Researcher: The target is methylated-DNA--[protein]-cysteine S-methyltransferase from an Actinomycetota bacterium: MNVWHGTAKSPAGLVYFVCDESDQQIISARFDPRDIEGPARKSSLIHDAFAQYNEGVLDAFDGLDVPDANSAFNAKVYAAMRQIPPGTVHTYGELAARSGYSRAARAVGTACGRNEIVIVIPCHRVVASNGVGGYGYGVDTKVKLLVHEGVQGY

The starting nanobody, numbered sequentially along its chain: QVQLVESGGGSVQAGGSLRLSCVASGDTFSIYNMGWFRQAPGKEREGVAALRVSSGSTYYADSVKGRFTVSLDNAKNTVYLQMNSLKPEDTALYYCAAQVKKGLLSLSTERYDYWGQGTQVTVSA

Structure prediction before any mutation:
């Protein structure tokens, strides 16, 4: 599979992403340069989507494809995450229920932590019942994304 | 199977305003994004504004930000382009376009499947 990579600004820092040849499927997005592969590109529909998101078009990644998840469980969890509107948060328990796994909030939390496509699969919109919860790139990064999307109080 | 008809073009002095309309008909429920494009003589067609039908989200070319506004009237299947503070460099044939395939909001001509015939806008110094 041929891929290319790029970087884009976000409200929470520079994002390093990998995209397939179609320019319609984002393979990964991270706040660090790990696991980038393929030739670099400086402009694309993906770059434009990040620019739109930064300007307040918070649904800019709607219509962008992501790879199939490695299990039926993860597929349902990530799909349910993508249905959380910007400006809205759900708890891990609420996400578990929406994913069809209402008794598996801990396993849903693990799936959130394994998300390899930041912002596009919006795990930053999933919070603990008693606070903002964790984030693989630090709570400050999560809060910056939430504030950009109009969520206050974390 | 989408038909698009633009109207509202004309001649105006610099600093003036115009509102373009684009009426969509046919399989309008299939439209994912709408766009406005323009082509000045001797230039490539360029994106001006785009709108996501489901959410009303909009995106603008830098050259028109703050001056142009795209909007949608779902009841009339009509997309508008309000053009304010017009400049001579805005002179062009303006096209409405529809994207019926799932995809990102874009100002790239190749992402749009159906096109109107265009309406001329001429801005005098």
């Amino acid at each position: 599979m041929n891929v290319w990579h790029g970087t884009a600004k976000s409200p929470a820092g520079l994002v390093y992403f990998v995209c397939d040849e179609s320019d319609q499927q984002i393979i990964s997005a991270r706040f660090d340069p790990r696991d980038i592969e393929g030739p670099a590109r400086k402009s694309s529909l993906i770059h434009d989507a990040f620019a739109q998101y930064n300007e307040g078009v918070l649904d800019a990644f709607d219509g962008l494809d992501v790879p199939d998840a490695n299990s039926a469980f993860n597929a349902k969890v990530y799909a349910a995450m993508r249905q959380i509107p910007p400006g809205t948060v759900h708890t891990y328990g609420e996400l578990a229920a929406r994913s069809g796994y209402s008794r598996a909030a801990r396993a849903v939390g693990t799936a959130c932590g394994r998300n390899e496509i930041v912002i596009v699969i919006p795990c930053h919109r999933v919070v603990a019942s008693n606070g903002v919860g964790g984030y693989g790139y630090g709570v400050d990064t999560k809060v910056k994304l939430l504030v950009h999307e109009g969520v206050q109080g974390y | 199977q989408v038909q698009l008809v633009e109207s509202g073009g004309g001649s105006v002095q610099a600093g003036g305003s115009l509102r373009l309309s684009c009426v969509a008909s046919g399989d309008t429920f299939s439209i994912y994004n709408m766009g406005w494009f323009r082509q000045a003589p001797g230039k490539e067609r360029e994106g001006v504004a785009a709108l996501r039908v489901s959410s009303g989200s909009t995106y603008y070319a830098d050259s028109v930000k703050g001056r142009f506004t795209v909007s949608l009237d779902n009841a009339k299947n009509t997309v508008y382009l309000q053009m304010n503070s017009l400049k001579p460099e805005d002179t062009a044939l303006y096209y409405c376009a529809a994207q019926v395939k799932k995809g990102l909001l874009s100002l790239s001509t190749e992402r749009y499947d159906y096109w109107g015939q265009g309406t001329q806008v001429t801005v005098s110094a």

Modeller: All structures and binding effects here are computed estimates, untested by experiment.

Researcher: Are the binder replacements Ser57 to Thr, Thr58 to Arg and Leu104 to Phe, together, expected to increase affinity?

Modeller: No, a large decrease is expected. In the parent sequence, CDR2's Ser57 hydrogen-bonds to target Asp59, and Thr58 grazes target Val57. Leu104, in CDR3, nestles against the target's hydrophobic Leu45, Ala49, Phe61 and Leu64. The variant has no reliable binding position, and no single replacement can be blamed.

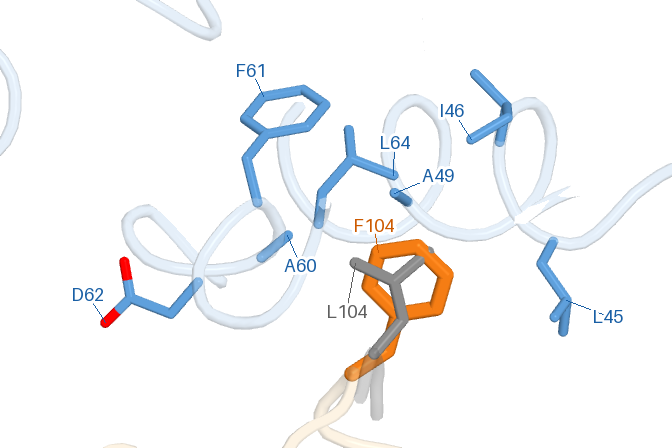
Binder Leu104 to Phe, with the old side chain gray, the new one orange, and target residues including Leu45, Phe61 and Leu64 blue. These views use one predicted model apiece and draw its polar contacts as dashes; a bond that most other predictions lack is treated as absent in the text.

Researcher: Evaluate Ser57 to Ile alone: better binder, worse binder, or equivalent?

Modeller: A far worse binder, by prediction, with no dependable placement on the target. Isoleucine is bulkier and has no hydroxyl to offer target Asp59, which suggests that serine's small size, its hydrogen bond, or both matter.

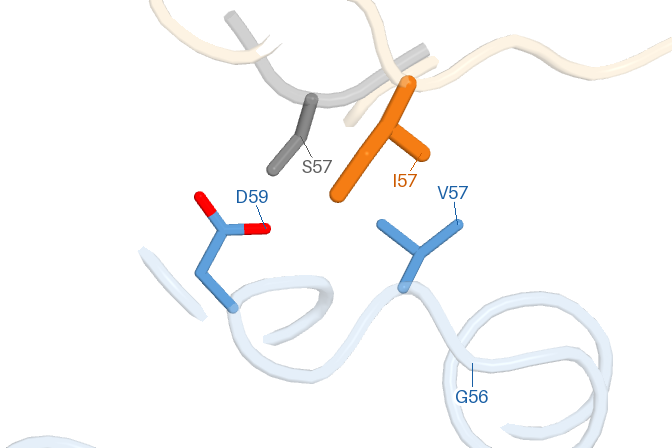
Binder Ser57 to Ile, beside target Gly56, Val57 and Asp59.

Researcher: Is Ser108 to Val, in CDR3, good or bad news for binding?

Modeller: Neutral news: predicted binding is about the same. Serine only brushes target Leu45, while valine rests against it, as suits two hydrophobic side chains. Binder Arg111 also gains a hydrogen bond to the backbone of target Ser22. These additions bring no evident benefit, so Ser108 stays.

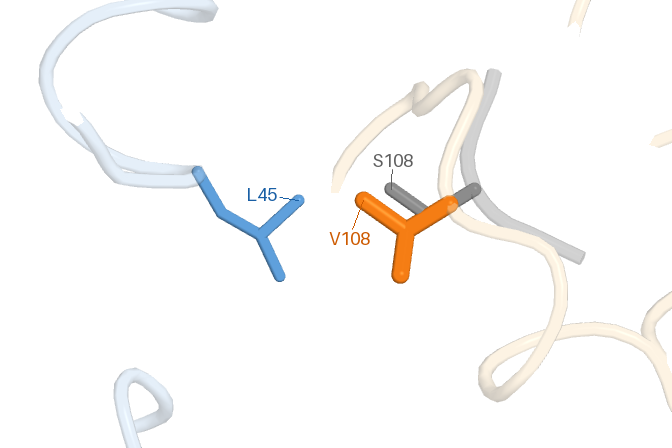
Binder Ser108 to Val, beside target Leu45.

Researcher: Briefly: Leu104 to Lys and binding?

Modeller: It greatly impairs predicted binding, and no convincing complex emerges. Leucine sits among nonpolar target side chains, where burying lysine's charge would probably be costly.

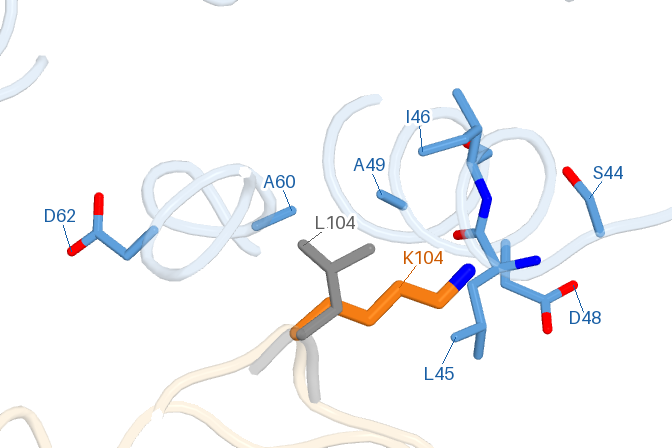
Binder Leu104 to Lys, laid onto the parent's pose near target Leu45, Asp48 and Ala49.

Researcher: Does the Ser57 to Tyr variant bind less or more avidly than the parent sequence?

Modeller: Far less avidly, as modelled. Tyrosine lies against target Val57 and Asp59, but serine's hydrogen bond to Asp59 is gone. The ring presumably carries its hydroxyl too far out to substitute. As with isoleucine, added bulk seems a poor trade for a short polar contact.

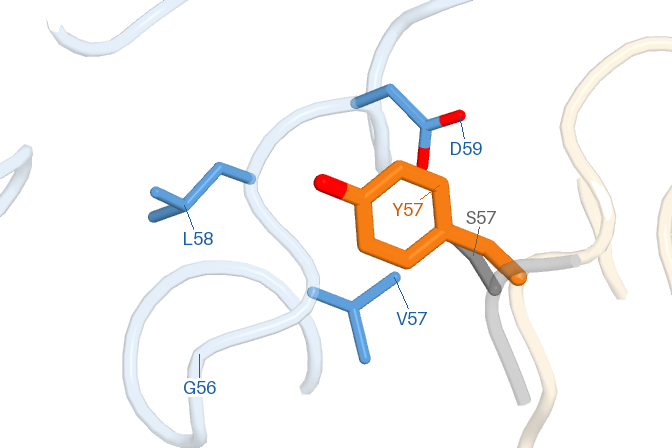
Binder Ser57 to Tyr, beside target Gly56, Val57, Leu58 and Asp59.

Researcher: Is Leu104 to Ala expected to increase affinity?

Modeller: No, a large decrease is expected, and the binder's placement becomes uncertain. Alanine is nonpolar but probably too short to fill the space leucine occupies among target Leu45, Ala49, Phe61 and Leu64. The starting design remains the parent sequence.

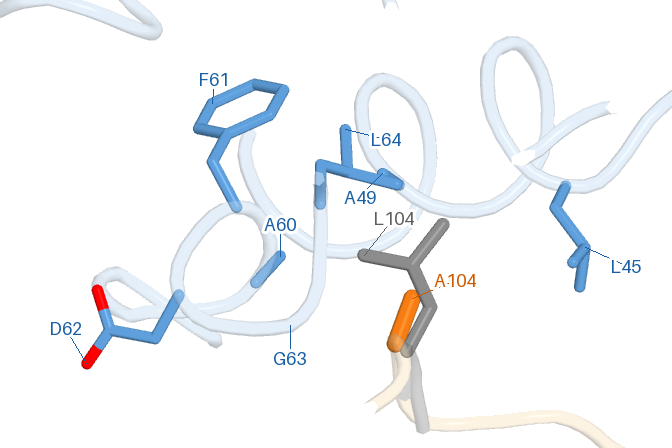
Binder Leu104 to Ala, near target Leu45, Ala49, Phe61 and Leu64.

Researcher: Evaluate Arg111 to Gln, in CDR3: better, worse, or equivalent?

Modeller: A better binder in the predictions. Both side chains lean on Leu45 in a target helix, so the contacts don't explain the gain. A neutral amide may be easier to accommodate beside leucine than a charged group. Gln111 joins the parent sequence.

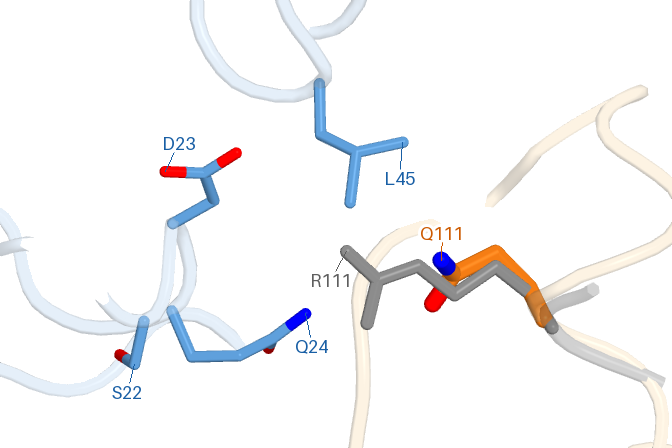
Binder Arg111 to Gln, near target Ser22, Asp23, Gln24 and Leu45.

Researcher: Is Gly103 to Gln good or bad news for binding?

Modeller: Bad news: predicted binding suffers. This CDR3 glycine lightly touches target Gln24, Asp62 and Gly63, whereas glutamine hydrogen-bonds to Gln24. Two amides pair naturally, so the new contact leaves the decline unexplained. An extra hydrogen bond need not improve a design.

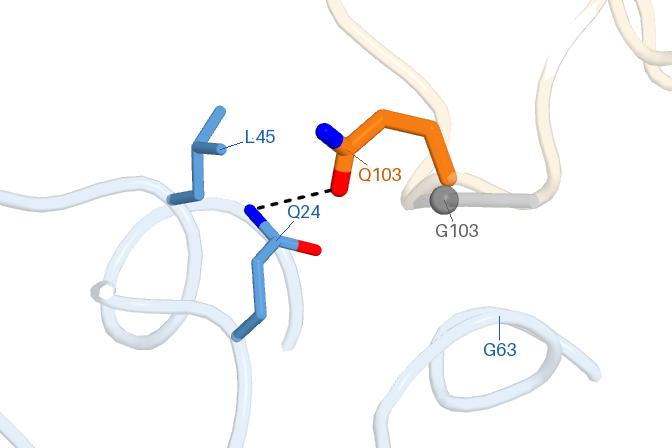
Binder Gly103 to Gln, near target Gln24, Leu45 and Gly63.

Researcher: Briefly: Ser54 to Lys and binding?

Modeller: Essentially no predicted effect. Although position 54 lies in CDR2, neither residue makes lasting contact with the target, so the added charge probably faces solvent. The parent sequence keeps serine.

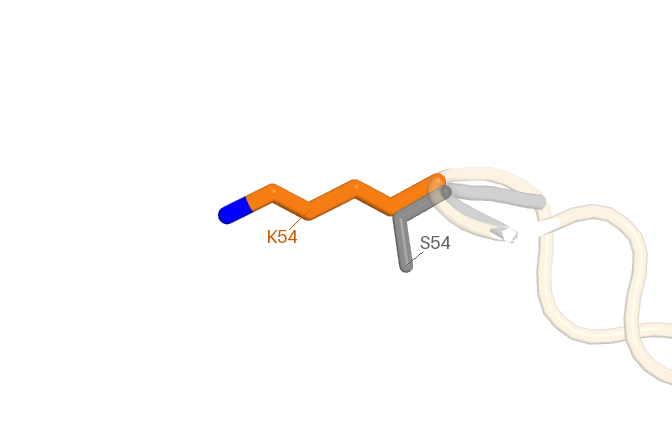
Binder Ser54 to Lys, with no target residue close enough to draw.

Researcher: Does the Gly103 to Ser variant bind less or more avidly than the parent sequence?

Modeller: Less avidly, by prediction. Like glycine, serine makes only glancing contacts, here with target Leu45, Asp62 and Gly63. However, the neighbouring binder Lys102 loses its salt bridge to target Asp65. A small shift in the loop could account for that loss and the decline.

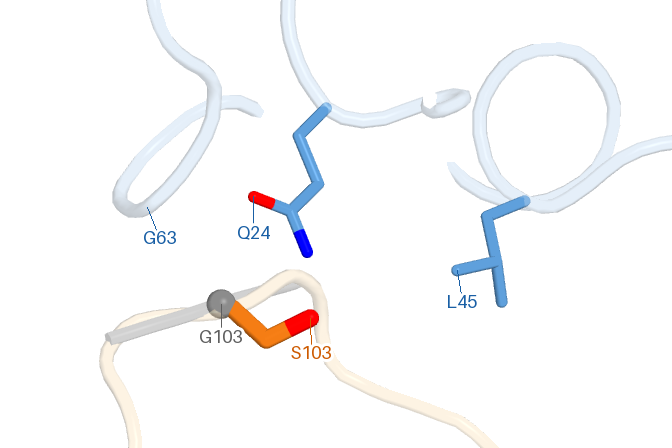
Binder Gly103 to Ser, near target Gln24, Leu45 and Gly63.

Researcher: Is Arg52 to Tyr, in CDR2, expected to increase affinity?

Modeller: Yes, an increase is expected. Arginine forms a salt bridge with target Asp59, and both touches Asp62 and hydrogen-bonds to its backbone. Tyrosine gives up the salt bridge but lies along target Asp59, Ala60, Asp62 and Gly63, hydrogen-bonding to the backbones of Ala60 and Gly63. Acidic though this stretch is, a broad ring with a hydroxyl appears to suit it better than a positive charge.

Elsewhere, binder Tyr32 gains a hydrogen bond to the backbone of target Asp62, and binder Leu104 reaches target Ile46. Binder Lys102 also comes near target Arg82, a potentially repulsive pairing. Tyr52 is carried forward.

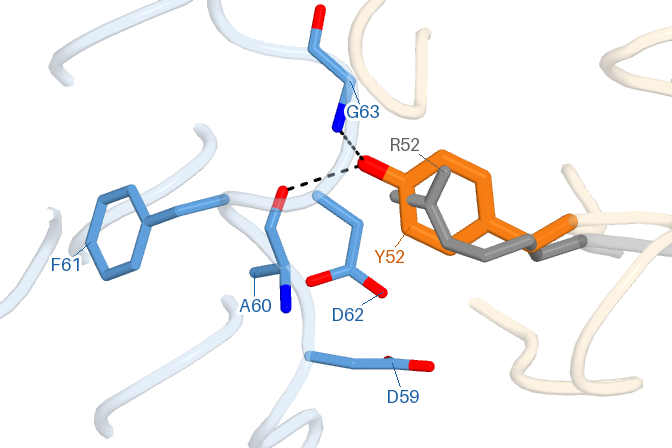
Binder Arg52 to Tyr, beside target Asp59, Ala60, Asp62 and Gly63.

Researcher: Evaluate Val53 to Ala, Val100 to Thr and Gly103 to Arg together: better, worse, or equivalent?

Modeller: A better binder, as computed. Position 53 in CDR2 and position 100 in CDR3 make no persistent target contact before or after, and Arg103 skims target Gln24 and Gly63 as glycine does. The backbone of binder Lys102 gains a hydrogen bond to target Gln24, while binder Leu104 loses its packing against target Ile46 and Ala49. CDR3 may be settling differently, but no one replacement can take the credit. All three enter the parent sequence.

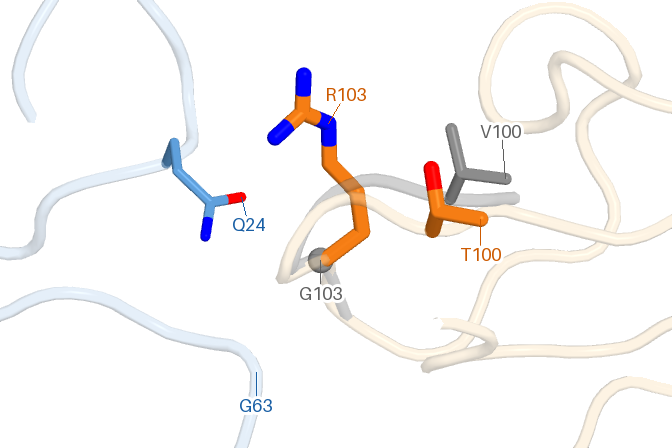
Binder Gly103 to Arg and Val100 to Thr, with target Gln24 and Gly63.

Researcher: Is Thr58 to Tyr good or bad news for binding?

Modeller: Bad news: modelled binding falls sharply. Either residue only grazes target Val57, and binder Leu104 even regains contact with target Ala49, so the contacts offer no explanation. The larger side chain might disturb CDR2 itself. Thr58 stays.

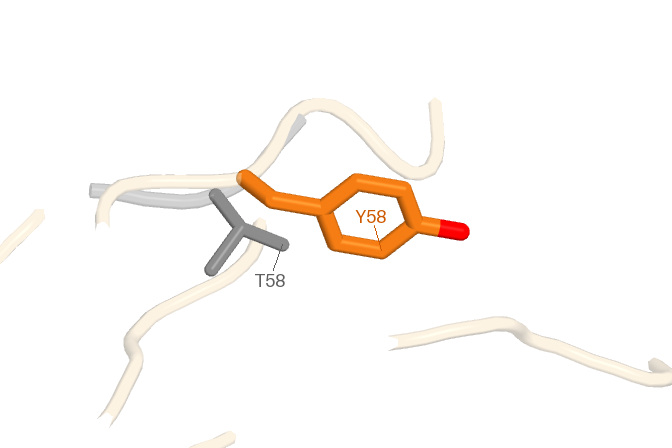
Binder Thr58 to Tyr, with no target residue close enough to draw.

Researcher: Briefly: what do Leu104 to Thr, Leu105 to Thr and Gln111 to His together do to binding?

Modeller: They are predicted to impair it severely, leaving no trustworthy bound arrangement. In the parent sequence, Leu104 fits against target Leu45, Phe61, Gly63 and Leu64. Leu105 rests on target Gln52 and hydrogen-bonds to it through its own backbone, while Gln111 now just brushes target Leu45. Smaller, polar threonines plausibly weaken the packing, though the three effects cannot be separated.

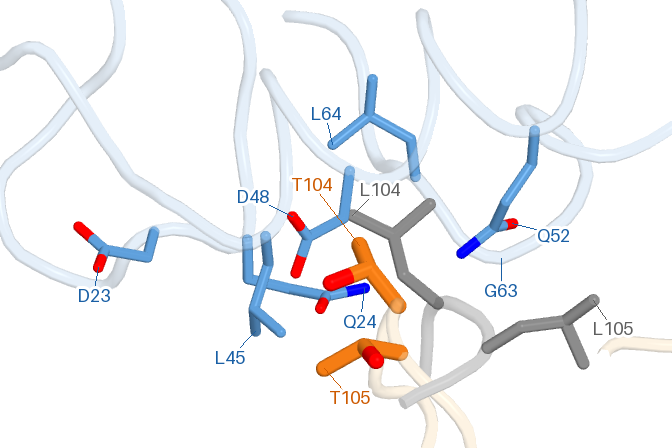
Binder Leu104 to Thr and Leu105 to Thr, laid onto the parent's pose near target Leu45, Gln52 and Leu64.

Researcher: Does the Leu105 to Tyr variant bind less or more avidly than the parent sequence?

Modeller: Far less avidly in the predictions, and it cannot be placed reliably. Tyrosine has the same backbone to offer target Gln52, so the side chain is the likely problem. Its rigid ring may not fit where leucine does, which could pull that hydrogen bond apart too.

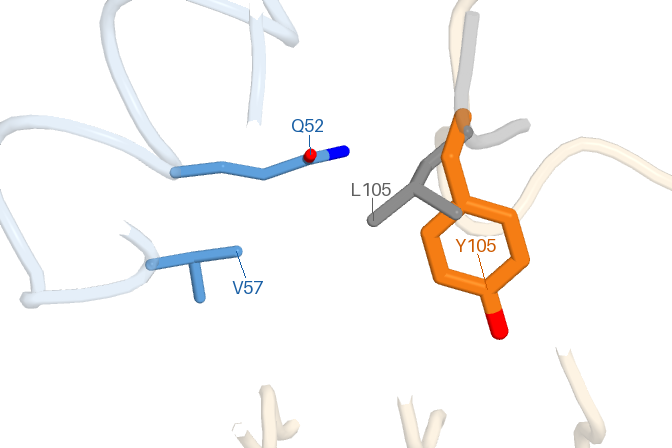
Binder Leu105 to Tyr, near target Gln52 and Val57.

Researcher: Which design comes out best overall?

Modeller: The one carrying Arg52 to Tyr, Val53 to Ala, Val100 to Thr, Gly103 to Arg and Arg111 to Gln, predicted to bind far better than the start: QVQLVESGGGSVQAGGSLRLSCVASGDTFSIYNMGWFRQAPGKEREGVAALYASSGSTYYADSVKGRFTVSLDNAKNTVYLQMNSLKPEDTALYYCAAQTKKRLLSLSTEQYDYWGQGTQVTVSA

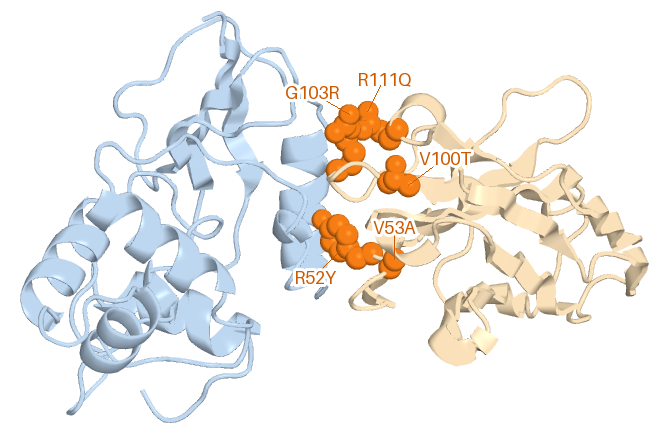
The whole final complex, with the target pale blue, the binder pale orange and side chains that differ from the start as orange spheres.

Researcher: What does this target want from a binder?

Modeller: In CDR3, the predictions favor leucine at 104 against target Leu45, Phe61 and Leu64, leucine at 105 against target Gln52, and glutamine over arginine at 111. In CDR2, they favor tyrosine at 52 along the target backbone from Asp59 to Gly63, and a small hydrogen-bonding serine at 57 for target Asp59.

The modelled interface also pairs binder Tyr32 with target Asp62, Ser55 with target Asp59, and Tyr59 with target Gln52 and Val57. Binder Lys65 and Lys102 form salt bridges to target Glu55 and Asp65, respectively. No variant probes alternatives at those positions.

The predictions argue against shrinking or charging binder position 104, adding bulk at 57, and placing tyrosine at 58 or 105. Position 103 calls for care: they disfavor glutamine or serine alone, and support arginine only as part of a combined change.